The target is a DUF695 domain-containing protein from Betaproteobacteria. Its binding site lies mostly on beta strands and neighbouring loops, where hydrophobic side chains sit among charged ones.

Target sequence: MQNSIRFFALLGWALLAGHAAADVQPKAPSPVVMVHFDYDEKDTARLRALERRLDRAVKRAGAGELGETELHRDGNDGYLYLYGASADRLYAVARPILKSSGWLTGMEVTLRRDAGAQTFPLRRDGAR

The starting binder, a nanobody (VHH): QVQLVESGGGLVQPGGSLRLSCAASGRGFLIYWINWVRQPPGKGLEWVSGIHLFFGDTTYADSVEGRFTIIRDNDKKMVYLQMTSLKTEDTAVYYCARTSTAGGGIDYEGQGTQVTVSS

All structures and binding changes here are computed predictions, not measurements. Numbering is sequential along each chain and follows no antibody scheme.

At the outset, binder I31, F54 and F55 cover a patch that includes target M34, Y79 and Y81, while binder R27 and D57 form salt bridges with target D38 and R112, respectively. Each variant is built on the best design so far, the incumbent, and compared with it.

Problem: If the binder replacements T101S/G104S are adopted, are they worth keeping?

Solution: Yes, predicted binding improves, and this becomes the incumbent. Binder T101 rests against target Q118, whereas serine, a methyl group smaller, only grazes target A117 and Q118. Position 104 has no lasting contact either way. The binder shifts, but the contacts leave the gain unexplained.

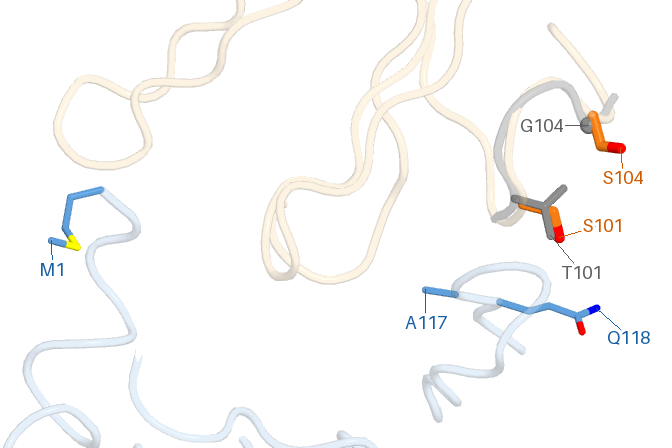
T101S/G104S near target A117 and Q118, with old side chains gray, new ones orange and target residues blue. Here and below, any dashes link polar atoms that lie close in one sampled model; the discussion ignores those that don't recur across predictions.

Problem: True or false: with A102P/G105D, the binder no longer binds as well as the incumbent.

Solution: False; it is predicted to bind better, and both replacements carry forward. Unlike alanine, P102 settles against target G116, while D105 makes no steady contact. Binder I31 also gains target M34, and binder S101 meets target Q118. Proline may stiffen the loop in a useful shape, though its contribution is not isolated.

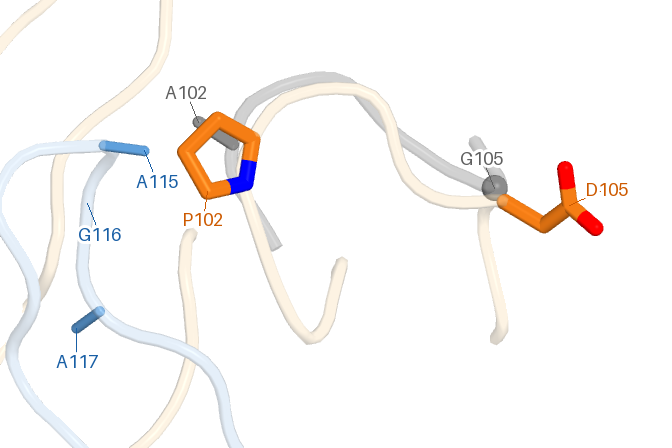
A102P/G105D with target A115, G116 and A117.

Problem: How would you characterise the effect of I31T/L53G/P102A on binding?

Solution: Unfavourable: modelled binding suffers, and the incumbent stays. The polar T31 hydrogen-bonds to target E108 but gives up isoleucine's packing on target M34, Y79 and T119. A102 loses target G116, and position 53 has no steady partner. Lost nonpolar contact plausibly outweighs the new bond.

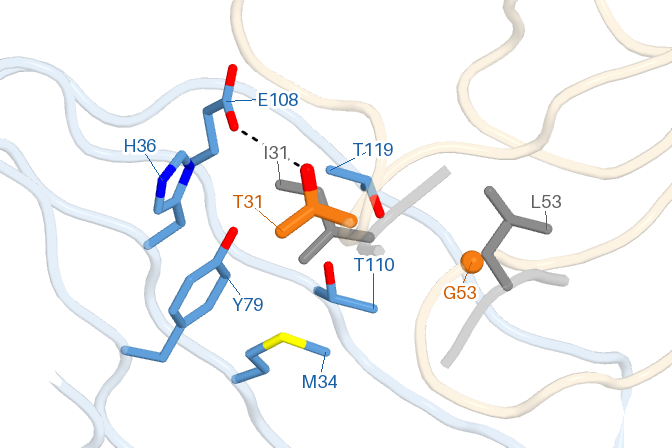
I31T/L53G with target M34, H36, Y79 and E108.

Problem: Say we engineer I31L/D57F into the binder. Gain, loss, or no real change?

Solution: A large predicted loss, so neither is kept. L31 retains all of isoleucine's partners. F57 lies against target R112 and G116 but cannot form aspartate's salt bridge, and binder P102 loses target G116. The missing charge pair is a likely cause, although leucine's different shape may also matter.

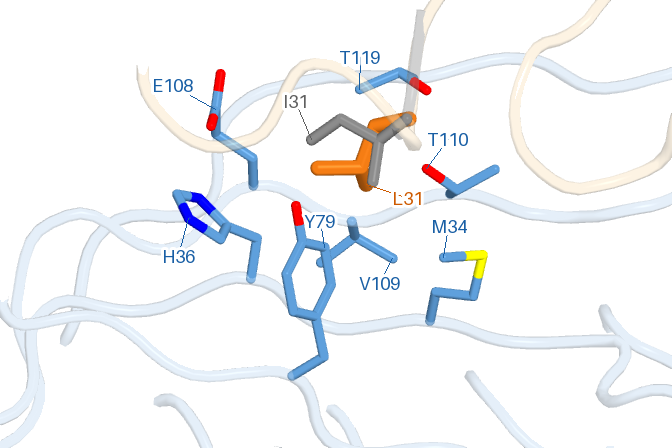
I31L among target M34, H36, Y79, E108 and T119.

Problem: Would F54H/S100I be worth keeping for binding purposes?

Solution: No, computed binding declines sharply. The smaller, more polar H54 keeps target M34 and Y81 but loses target P31. I100 leans on target T119 without serine's backbone-to-backbone hydrogen bond, and binder Y32 loses its bond to target E108. Either replacement could be responsible.

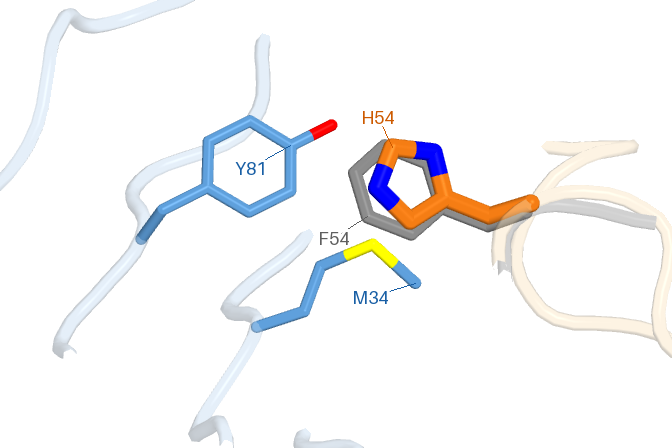
F54H beside target M34 and Y81, with the old binder laid onto the new pose.

Problem: True or false: I31V/S104G leaves the binder weaker than the incumbent.

Solution: False; it is expected to bind about as well, and the incumbent stands. V31 lets go of target H36 and E108 but retains target M34, Y79 and T119, suggesting that these are the more important partners for a hydrophobic side chain here. Position 104 still has no stable contact.

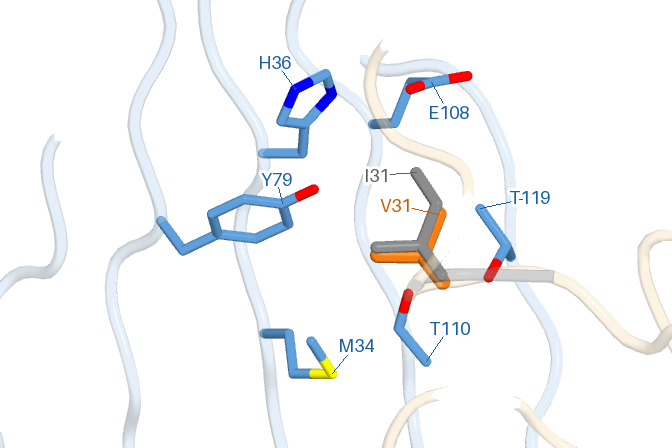
I31V with target M34, H36, Y79 and T119, overlaid in the new pose.

Problem: What is the effect of Y32R/W33V/S100E on binding?

Solution: Strongly unfavourable in the prediction, so all three are dropped. R32 forms a salt bridge with target E108, but E100 brings a like charge near that same glutamate and loses the backbone bond to target T119. V33 touches target W13, giving up tryptophan's packing on target G116 and bond to the target A117 backbone. Repulsion and lost hydrogen bonds probably outweigh the new pairing.

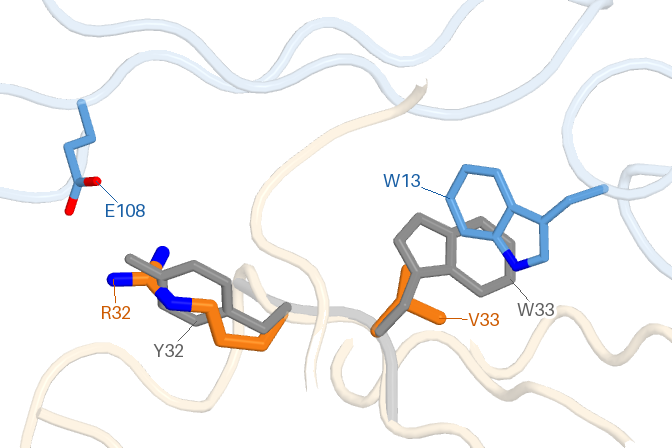
Y32R/W33V with target W13 and E108, overlaid in the new pose.

Problem: Suppose we introduce L53P/S100G/I106L. Gain, loss, or no real change?

Solution: A predicted loss, leaving the incumbent in place. G100 preserves the backbone bond to target T119, and positions 53 and 106 have no steady contact before or after. Binder P102 slips off target G116. Proline and glycine may alter loop shape, but the contacts explain little.

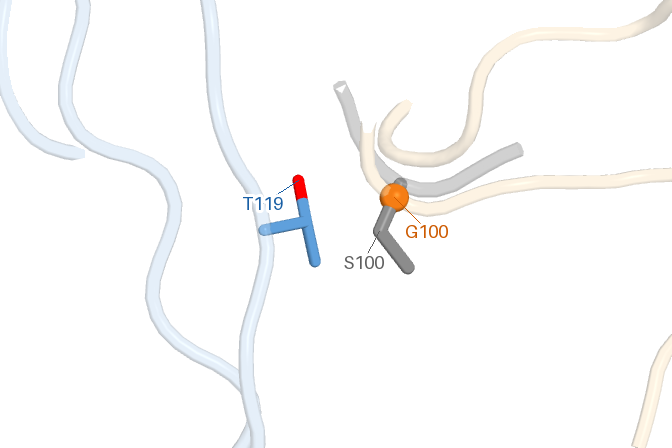
S100G beside target T119.

Problem: If F54M/F55I is adopted, does it earn its place?

Solution: No, modelled binding falls steeply. M54 loses target P31, I55 loses target A117, and binder I31 parts from target M34. Both new side chains are hydrophobic, so this patch seems to want the breadth of aromatic rings as well as their nonpolar character.

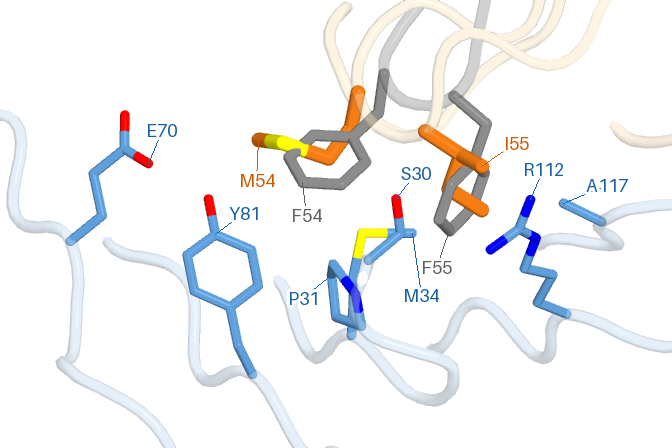
F54M/F55I with target P31, M34, Y81, R112 and A117.

Problem: True or false: with H52N/D57F/S100N, binding falls short of the incumbent's.

Solution: True, it is predicted to bind far less well, and the variant is set aside. In the incumbent, binder H52 touches target A117, binder D57 pairs with target R112, and binder S100 bonds to target T119. The variant cannot be placed reliably on the target, so what becomes of these contacts is unknown.

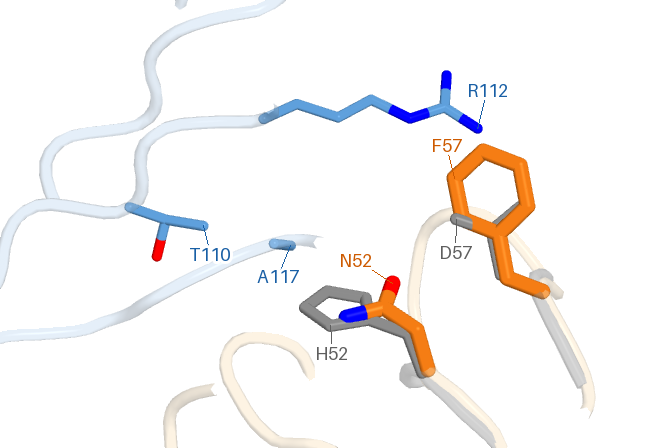
H52N/D57F laid onto the earlier design's pose, near target T110, R112 and A117.

Problem: How would you describe the effect of G28S/D57F?

Solution: Unfavourable: computed binding weakens, and the incumbent remains. Where glycine hardly reaches the target, S28 meets target H36 and hydrogen-bonds to target E108. F57, however, again trades the salt bridge for packing on target R112 and G116, while binder P102 loses its contact. That cost may mask a useful serine.

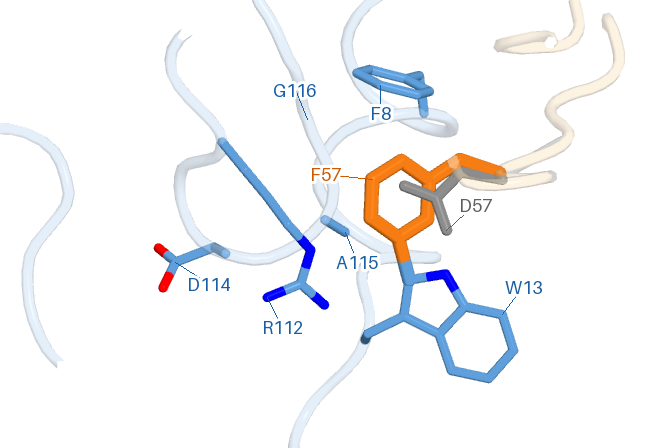
D57F near target R112 and G116, overlaid in the new pose.

Problem: Say we build in G28S/H52F/F55W. Gain, loss, or no real change?

Solution: A predicted gain, making this the incumbent. S28 again engages target H36 and E108. F52 extends histidine's contact with target A117 to target M34 and T110. W55 keeps target M34, R112 and A117, adds target V32, T110 and L111, and hydrogen-bonds to the target P31 backbone, something a phenylalanine ring cannot do. Fuller coverage of the strands probably helps, though no single replacement can take the credit.

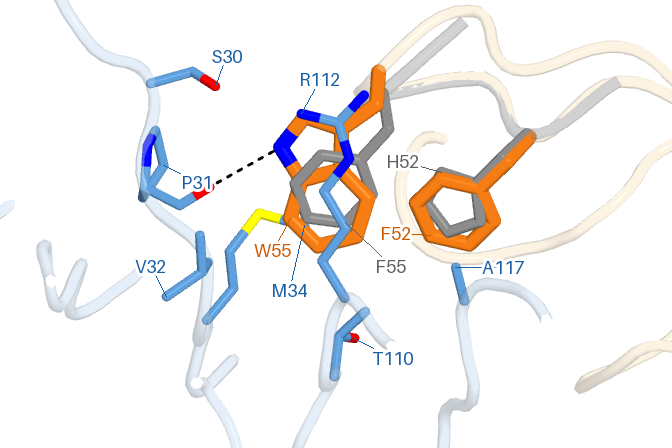
H52F/F55W with target P31, V32, M34, T110 and A117, overlaid in the new pose.

Problem: Is F52I/F54Y worth adopting?

Solution: No, predicted binding declines. Y54 keeps phenylalanine's partners, but I52 holds only target A117, losing target M34 and T110. Binder W55 also loses target V32 and L111. The ring at 52 may both fill space and support its neighbour, though a cost from tyrosine's hydroxyl cannot be excluded.

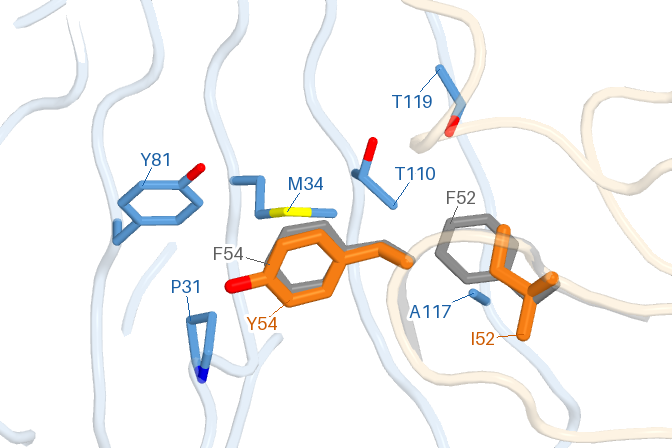
F52I/F54Y with target P31, M34, Y81, T110 and A117.

Problem: True or false: W55F/D57F binds less well than the incumbent.

Solution: True, by a wide computed margin, so neither is retained. F55 forfeits the bond to target P31 and the packing on target V32, T110 and L111. F57 removes the salt bridge to target R112. Every variant carrying D57F fares worse, which implicates that replacement, although it never appears alone.

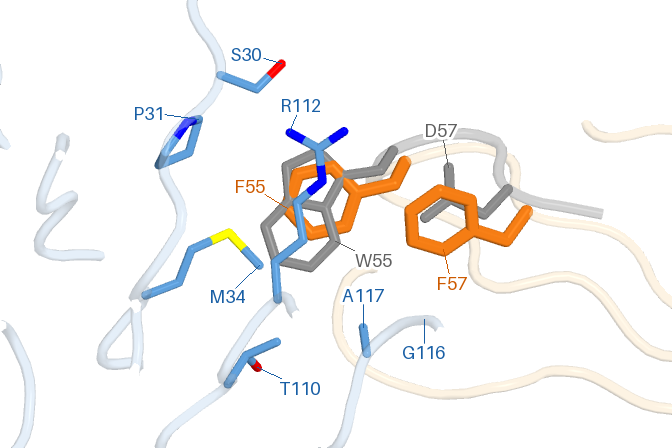
W55F/D57F with target P31, M34, T110, R112 and G116.

Problem: How does P102L/S104F affect binding?

Solution: Very unfavourably in the model, and the incumbent holds. L102 merely brushes target A117 where proline sits against target G116, and F104 finds no steady partner. Binder F52 loses target M34 as the pose moves, so a change in this loop may unsettle packing elsewhere.

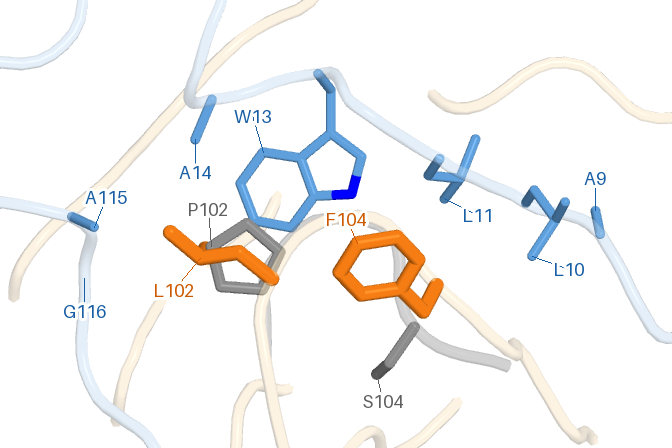
P102L/S104F near target W13, A115 and G116, overlaid in the new pose.

Problem: Suppose the binder carries T59S/P102T. Gain, loss, or no real change?

Solution: A large predicted loss, and both are discarded. In the incumbent, binder T59 only skims target L15, while binder P102 rests on target G116. The variant has no trustworthy pose to inspect. Removing proline is a reasonable suspect, since the variants with alanine or leucine there also lose ground.

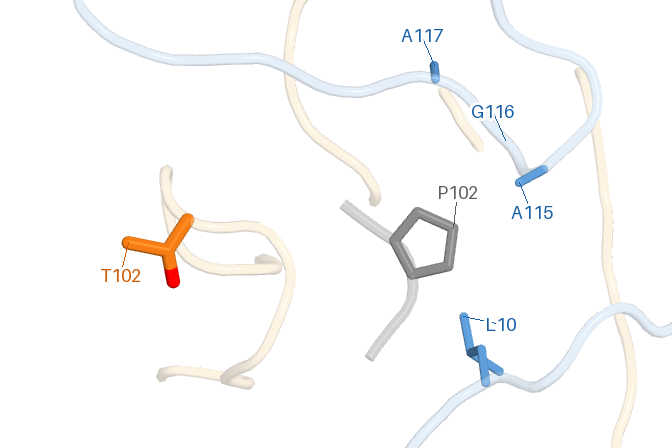
P102T laid onto the earlier design's pose, near target A115, G116 and A117.

Problem: If G103I/D105S is adopted, is it worth keeping?

Solution: No, binding is expected to decline. Neither position touches the target consistently, before or after, so contacts offer no explanation. The loop may need glycine's flexibility or aspartate's charge.

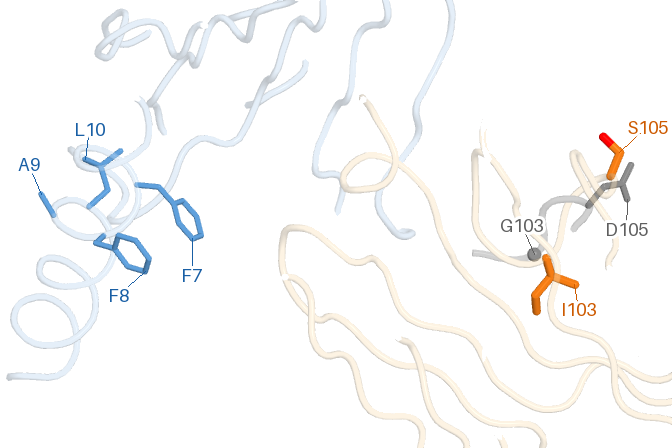
G103I/D105S with target F7, F8, A9 and L10.

The best design overall carries G28S/H52F/F55W/T101S/A102P/G104S/G105D. It is predicted to bind far better than the starting nanobody, and its interface is modelled with confidence.

Final sequence: QVQLVESGGGLVQPGGSLRLSCAASGRSFLIYWINWVRQPPGKGLEWVSGIFLFWGDTTYADSVEGRFTIIRDNDKKMVYLQMTSLKTEDTAVYYCARTSSPGSDIDYEGQGTQVTVSS

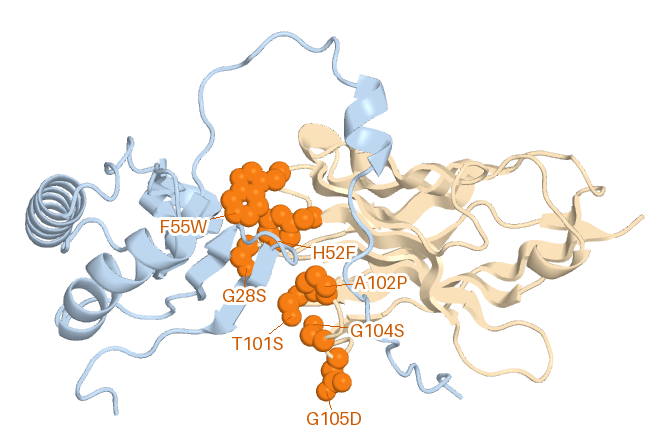
The final complex, with the target pale blue, the binder pale orange and side chains that differ from the start as orange spheres.

What, then, does this target want? The predictions favour aromatic rings at binder positions 52, 54 and 55, gathered around target M34, with tryptophan at 55 reaching furthest across the strands. At binder 31 they favour a branched hydrophobic residue, isoleucine or valine, against target M34, Y79 and T119.

Around this core they favour matched polar partners: binder R27 and D57 opposite target D38 and R112, and binder S28 and Y32 bonding to target E108. Along target residues 116 to 119, they favour tryptophan at binder 33, serines at 100 and 101, and proline at 102.

They disfavour smaller side chains in the aromatic cluster, phenylalanine in place of binder D57, an acidic residue near target E108, and loss of binder P102. Because the replacements come in groups, each preference at a single position remains an inference.